Target, a P-II family nitrogen regulator from Erysipelotrichia: MAKMELIIAICNVGFAEAVMDAAKINGARGGTITHARGTTTPEIEKKYGVYVTPDKEMVLIVVPSRIRDKVLNGIYSSVANGKPGNCVAFSLPVENTIGIRYVEETETKKEAPKEAPNPDKKDL

Starting binder, a nanobody numbered sequentially along its chain: QVQLQESGGGLVQAGGSLRLTCALSERLDSFRSLGWFRQPPGKEREFVASLRWSDGVTHYTDSVKGRFTISRDNAENTLYLQMNSLKTEDTAVYYCAAEEKSSGPYRPFTYYWGQGTQVTVSS

A model of the two together, with the target as the first chain:
């Protein structure tokens, strides 16, 4: 039984498309971009030395656990790691999903492939 | 309704080159992105290269960076993959793909697919 996870990536405005690209090329099958505002208090900024830009984008990406790390690493390399997107990301477990399509694999056995890939829209 | 037809596959020695061609039945600007995937023997289909229409940004999987180049001919509705310095691990069925434009709160990464062209790299 495949376990699903929600990746939440928070980045500077203008970088959500780069997050979506990194997720897409690493096997994610879709996502949602929303707008967000960051906040900072003088106490937090003084204590931790962290500047928080008020305008942010938040990207929500549901993936199977088996690719979660690959997708997170792709986002890190593309939009975080000292880059202008200033992205932070994390994941949460997801109990149930509807409307999201991923191929499920059983842990115990792999079934023999039935046939070569079909170009019709029913694969994946 | 959208049709993609790959050509240019074949047998080639390691170190050689091939150029794959994909003819599309619609204008390239009808899609969010265009790309190439491949399925090695006994493995899942994997991403190779893509080109986003709106700004021309390209992406490549790490194993092909510097060796493969994606390009297009807008007048001919044609996508290309130039494959240089081929290695035996590049052996796969190569698929042309066109990403459907989408709108709404959830954006699926949905592709139209070609039938695939076999590339075999011998040592």
């Amino acid at each position: 039984m495949a376990k699903m996870e929600l990746i939440i990536a928070i980045c500077n405005v203008g970088f959500a498309e780069a997050v979506m690209d990194a997720a897409k090329i690493n096997g994610a099958r879709g996502g949602t971009i929303t707008h967000a505002r960051g906040t900072t208090t003088p106490e937090i900024e003084k204590k931790y030395g962290v500047y928080v830009t008020p305008d942010k984008e938040m990207v929500l990406i549901v993936v199977p656990s088996r690719i979660r790390d690959k997708v997170l690493n792709g986002i890190y390399s593309s939009v975080a790691n000292g880059k202008p997107g200033n992205c932070v990301a994390f994941s949460l477990p997801v109990e149930n999903t509807i409307g999201i399509r991923y191929v499920e694999e059983t842990e115990t056995k792999k079934e023999a492939p039935k046939e070569a890939p079909n170009p019709d829209k029913k694969d994946l | 309704q959208v049709q993609l037809q790959e050509s240019g596959g074949g047998l080639v020695q390691a170190g050689g080159s091939l150029r794959l061609t994909c003819a599309l039945s619609e204008r390239l600007d009808s899609f969010r992105s265009l790309g190439w995937f491949r399925q090695p023997p006994g493995k899942e289909r994997e991403f190779v290269a893509s080109l986003r229409w709106s700004d021309g940004v390209t992406h490549y999987t790490d194993s092909v960076k510097g060796r493969f180049t994606i390009s297009r001919d807008n007048a001919e509705n044609t996508l290309y993959l130039q494959m240089n310095s081929l290695k035996t691990e590049d052996t796969a069925v190569y698929y042309c793909a066109a990403e459907e434009k989408s709108s709404g709160p959830y954006r699926p990464f949905t592709y139209y697919w070609g039938q695939g062209t076999q590339v075999t790299v011998s040592s």

The site spans a target helix carrying E17, M20, D21, K24 and I25, and the loop and strand from A28 to T32. The binder's CDR3 lies along that strand, while CDR2 meets target D21. All structures and effects on binding here are computed, not measured. Each mutant is compared with the parent sequence, the best design up to that point.

## Mutant 1: R32Y

Binder R32, in CDR1, has no steady target contact. Does R32Y reduce predicted binding?

No, it increases it. The pose shifts and Y32 hydrogen-bonds to target E17. The stiffer tyrosine may hold a donor near that carboxylate more steadily than arginine does. R32Y joins the parent sequence.

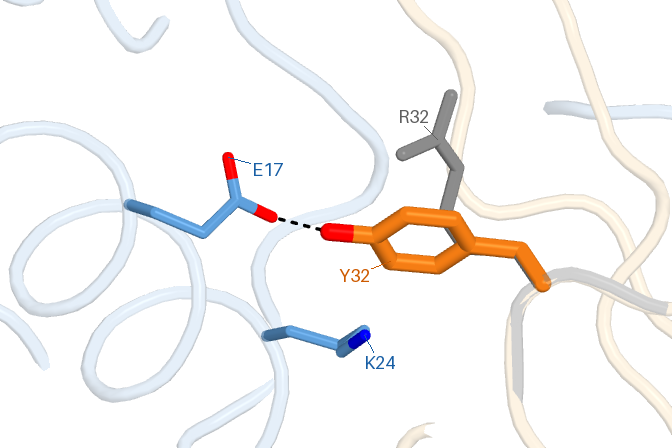
R32Y near target E17 and K24, with the old side chain gray, the new one orange and target residues blue. In every panel, a dashed line is a polar contact in that particular model; the text follows the consensus of the predictions, so the two can differ.

## Mutant 2: E99D/F109L

In CDR3, E99 packs against target K24 and forms a salt bridge with it. F109 nestles among target M20, K24 and A28 to G30, hydrogen-bonding backbone to backbone with R29. Any binding penalty from E99D/F109L?

Yes, a large predicted penalty, with no reliable pose. Aspartate has less reach and leucine offers less surface, so either could be responsible.

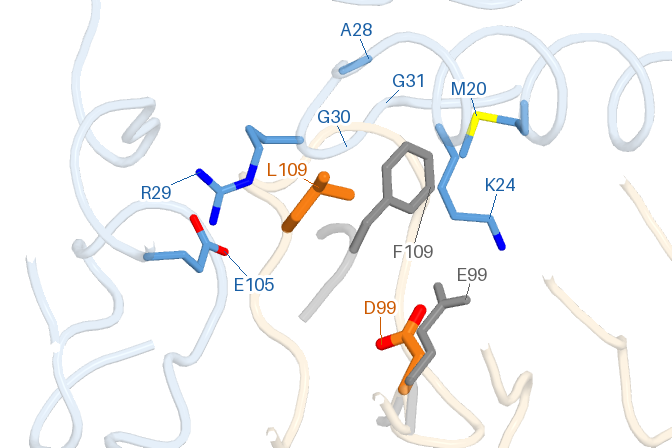
E99D/F109L overlaid on the parent's pose, near target M20, K24 and A28 to G31.

## Mutant 3: Y112N

Binder Y112, in CDR3, makes no lasting contact. Say we engineer in Y112N: gain, loss, or no real change?

No real change is predicted. N112 also lacks steady contact, although the pose moves and binder Y106 now rests against target I100. The ring seems dispensable here, and the parent sequence stays.

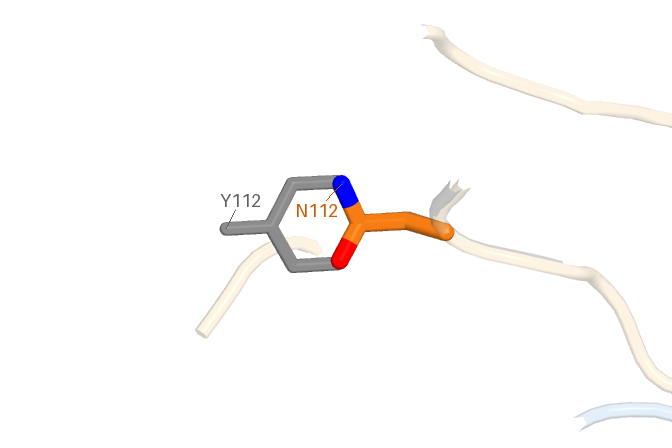
Y112N, with no target residue close enough to draw.

## Mutant 4: E99G/P108G

Binder E99 pairs with target K24, and P108 in CDR3 only grazes target R29 and G30. Would E99G/P108G make binding worse or better?

Much worse, by prediction, and the binder cannot be placed with confidence. The salt-bridging side chain is gone, and the glycines may also make CDR3 too flexible.

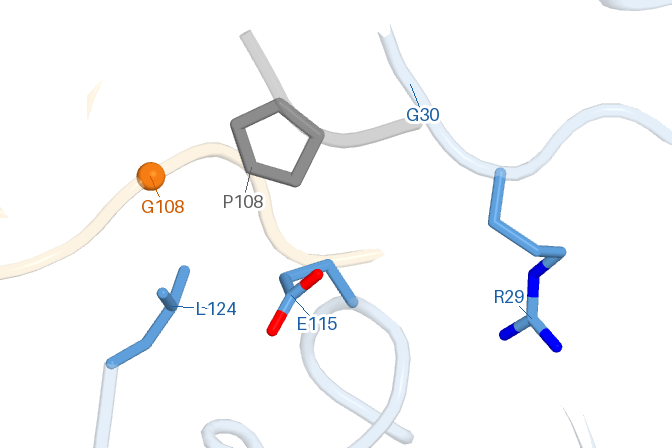
P108G overlaid on the parent's pose, near target R29 and G30.

## Mutant 5: P105A/T110I

In CDR3, the backbone of P105 hydrogen-bonds to target T32, while T110 has no steady partner. Is P105A/T110I a gain-of-affinity change?

Yes, predicted affinity improves. A105 keeps the backbone bond and I110 packs against target P113. In the shifted pose, binder Y106 gains hydrogen bonds to the backbone of target G30 and V62, and leans on V62. Removing proline may let the loop settle, and isoleucine adds nonpolar surface, but their contributions cannot be separated. Both edits are carried forward.

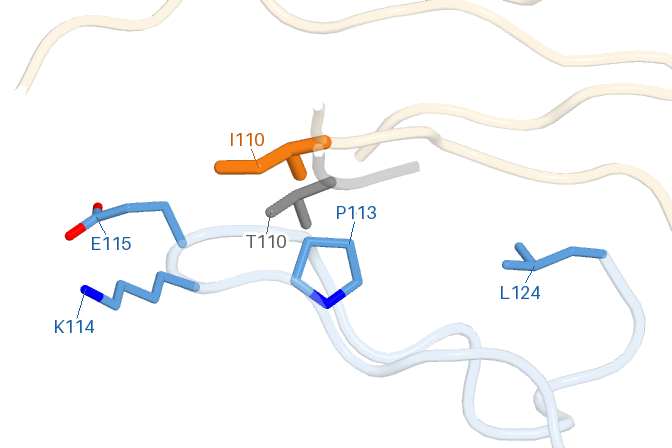
T110I beside target P113, K114 and E115.

## Mutant 6: E99D/I110M

Binder E99 holds target K24, and I110 touches target P113. Which tag fits E99D/I110M: better, worse or tie?

Worse, by a wide predicted margin, with no dependable pose. E99D has now appeared in two heavy losses, hinting that glutamate's length matters, though the flexible methionine could contribute.

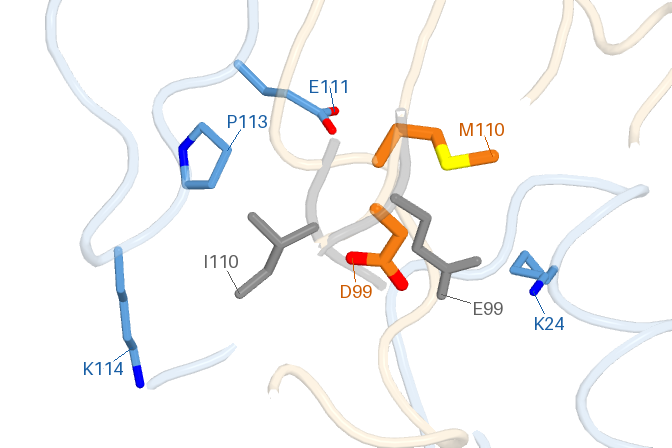
E99D/I110M overlaid on the parent's pose, near target K24 and P113.

## Mutant 7: S33A/Y106W

Binder S33, in CDR1, brushes target K24. Y106 packs against target G30, G31, V62 and I100, and hydrogen-bonds to the G30 and V62 backbone. Does S33A/Y106W reduce binding?

Yes, the model predicts a reduction. W106 keeps the packing and adds target I61, but loses the hydrogen bonds. The pose shifts, A33 has no steady contact, and binder R107 leaves target M20. Extra ring surface may not repay the lost hydroxyl, although S33A could share the blame.

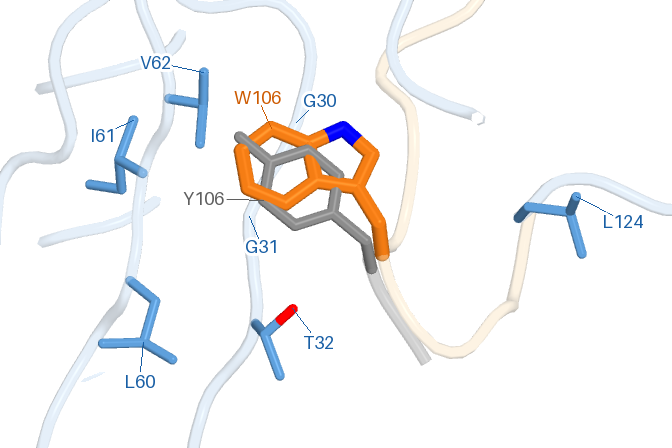
Y106W among target G30 to T32 and L60 to V62.

## Mutant 8: E100P/Y112R

Binder E100, in CDR3, has no stable contact, while Y112 now lies against target A116 and P117. Any penalty from E100P/Y112R?

Yes, a severe one is predicted, and no convincing pose emerges. Proline might distort the loop beside binder E99, or arginine might suit that nonpolar patch poorly.

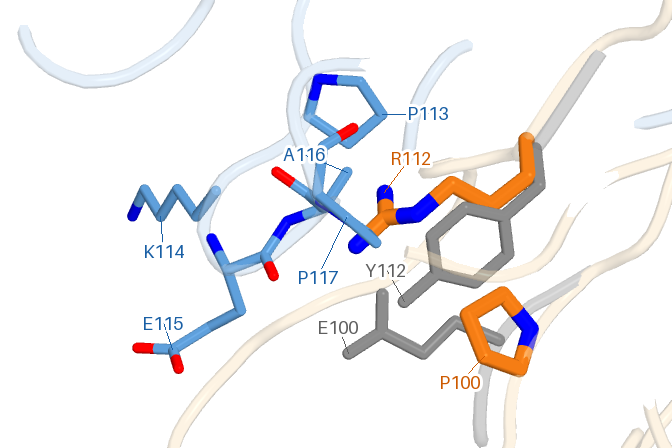
E100P/Y112R overlaid on the parent's pose, near target P113 to P117.

## Mutant 9: Y106S/Y111E

Binder Y106 sits against target G30, G31, V62 and I100, and Y111 in CDR3 packs on target K24. Say we introduce Y106S/Y111E: gain, loss, or no real change?

A large predicted loss, leaving the pose uncertain. Both rings disappear. Serine keeps a hydroxyl, but is probably too short to reach the backbone that tyrosine bonds to.

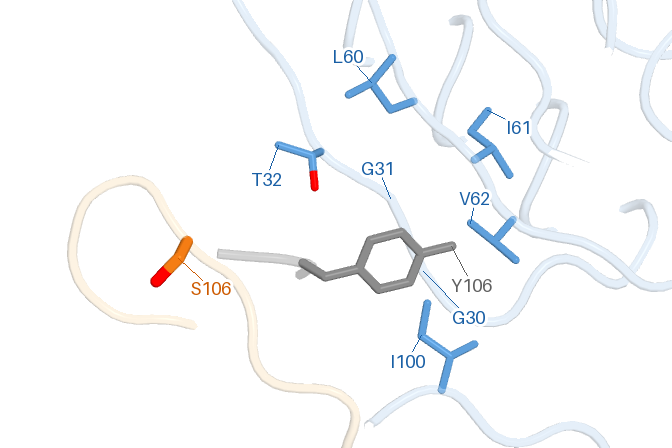
Y106S overlaid on the parent's pose, near target G30, G31, V62 and I100.

## Mutant 10: F109Y/I110R

Binder F109 sits between target M20, K24 and the A28 to G30 stretch, and I110 meets target P113. Hypothetically, would F109Y/I110R bind worse or better?

Far worse, the model predicts, without settling on a pose. Both edits put polar groups where nonpolar side chains pack, which may be costly at either position.

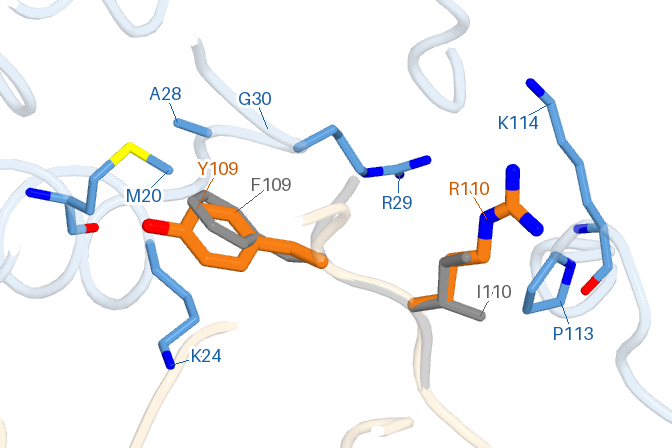
F109Y/I110R overlaid on the parent's pose, near target M20, K24, G30 and P113.

## Mutant 11: L28P/Y112N

Binder L28, in CDR1, makes no steady contact, and Y112 rests on target A116 and P117. Is L28P/Y112N a gain-of-affinity change?

Yes, computed affinity rises. The pose shifts, yet neither new residue holds the target, so contacts do not explain the gain. Proline may stiffen CDR1. Y112N alone was neutral, but in an earlier parent where Y112 had no steady contact, so the credit remains open. Both edits enter the parent sequence.

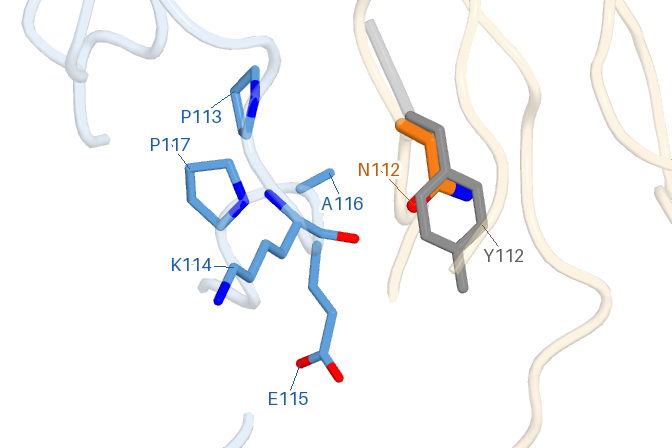
Y112N near target P113 to P117.

## Mutant 12: R52K/F109Y

Binder R52, in CDR2, forms a salt bridge with target D21, and F109 packs between the target's helix and strand. Is R52K/F109Y better, worse or a tie?

Much worse in the prediction, with no trustworthy pose. Lysine keeps the charge but lacks arginine's reach and forked tip. F109Y again accompanies a large loss, suggesting that its hydroxyl fits poorly, though neither edit is isolated.

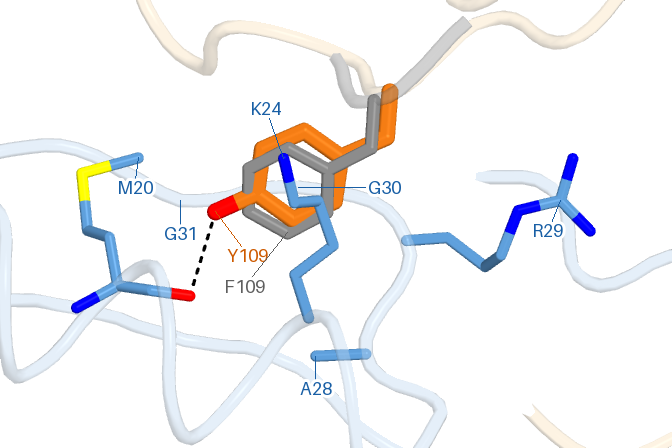
F109Y near target M20, K24 and A28 to G31.

## Mutant 13: S33N/Y111E

Binder S33 lightly touches target K24, and Y111 packs against the same lysine. Does S33N/Y111E reduce binding?

Yes, predicted binding falls sharply and the pose becomes unreliable. Glutamate could pair with lysine in principle, but may not replace a ring lying against it. The larger asparagine could also crowd the area.

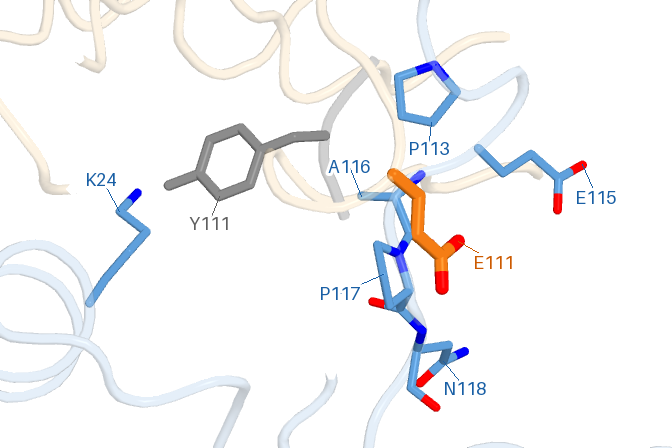
Y111E overlaid on the parent's pose, near target K24 and P117.

## Mutant 14: Y111T

Binder Y111 lays its ring against target K24. Any binding penalty from Y111T?

Yes, a heavy predicted penalty, with no clear pose. This single edit shows that the position matters. Threonine is probably too small to cover the lysine's hydrocarbon stem or support the surrounding loop.

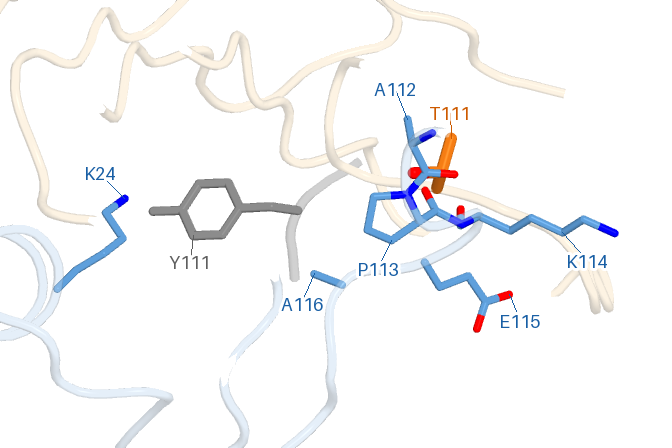
Y111T overlaid on the parent's pose, near target K24 and P113.

## Mutant 15: R107Y/Y111R

Binder R107, in CDR3, forms a salt bridge with target E17, packs on M20 and bonds backbone to backbone with G31. Y111 covers target K24. Say we make R107Y/Y111R: gain, loss, or no real change?

A steep loss is predicted, and placement is uncertain. Tyrosine cannot form the salt bridge, and arginine brings a like charge toward target K24. Either could be enough.

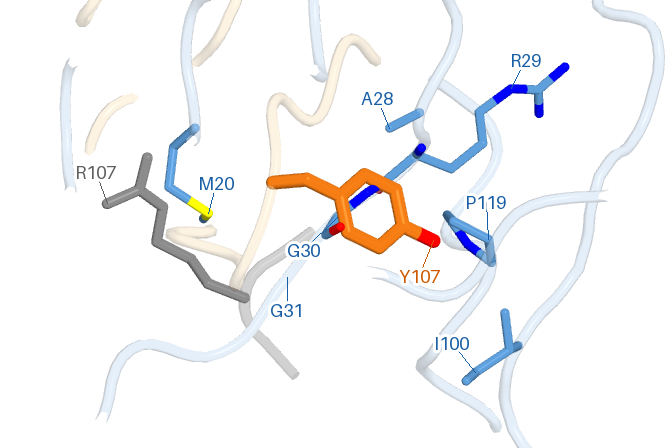
R107Y overlaid on the parent's pose, near target M20 and A28 to G31.

## Mutant 16: F109E

Binder F109 fills the space bounded by target M20, K24 and A28 to G30. Would F109E make binding worse or better?

Far worse, as computed, with no credible pose. Even with target K24 nearby, a carboxylate seems unable to replace nonpolar packing. The losses involving leucine and tyrosine also fit a preference for a large, nonpolar ring.

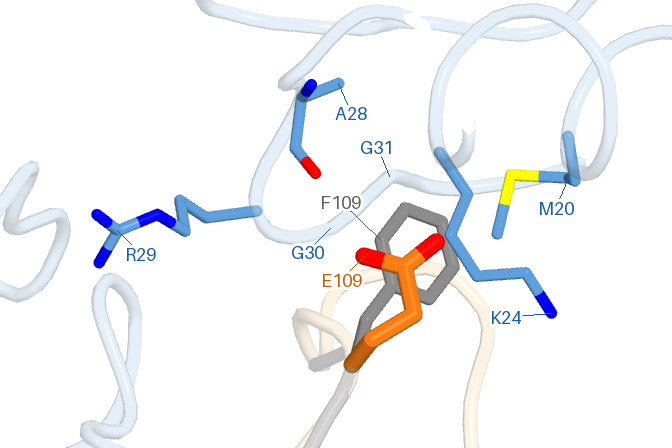
F109E overlaid on the parent's pose, near target M20, K24 and A28 to G31.

## Mutant 17: Y106R

Binder Y106 combines packing on target G30, G31, V62 and I100 with hydrogen bonds to the target's backbone. Is Y106R a gain-of-affinity edit?

No, predicted affinity drops greatly and no firm pose remains. Arginine can donate hydrogen bonds, but its flexible, charged chain probably suits this surface poorly. Together with the tryptophan and serine mutants, this suggests that both ring and hydroxyl matter.

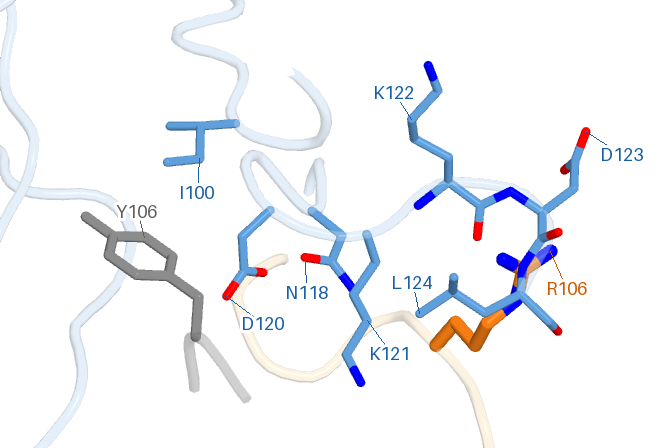
Y106R overlaid on the parent's pose, near target I100, N118 and D120.

## What the target wants

The best design is mutant 11, carrying L28P/R32Y/P105A/T110I/Y112N. Its predicted binding is far better than the starting binder's, and its modelled interface is moderately confident.

Final sequence: QVQLQESGGGLVQAGGSLRLTCALSERPDSFYSLGWFRQPPGKEREFVASLRWSDGVTHYTDSVKGRFTISRDNAENTLYLQMNSLKTEDTAVYYCAAEEKSSGAYRPFIYNWGQGTQVTVSS

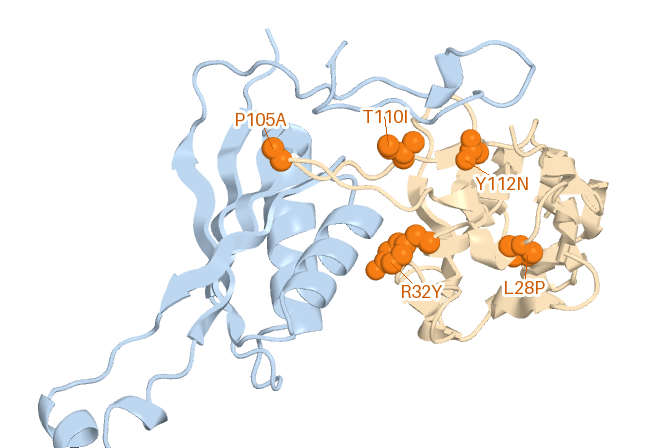
The final complex, with the target pale blue, the binder pale orange and the changed side chains as orange spheres.

The predictions favor a CDR3 that hydrogen-bonds through its backbone to target R29, G31 and T32, anchored by aromatic side chains. Binder 106 prefers tyrosine, to pack on the target's strands and bond to their backbone. Binder 109 prefers phenylalanine between helix and strand, and 111 prefers tyrosine against target K24. A single edit at each supports its importance.

Along the target's helix, the predictions favor tyrosine at binder 32 to hydrogen-bond with E17. They also favor keeping the binder's salt bridges: R107 to target E17, R52 to target D21 and E99 to target K24, although these residues were only changed alongside others.

Avoid shrinking the aromatic anchors or giving them a charge, and be wary of even conservative swaps such as E99D, R52K and F109Y. The predicted gains come from editing binder positions whose side chains had little or no hold on the target.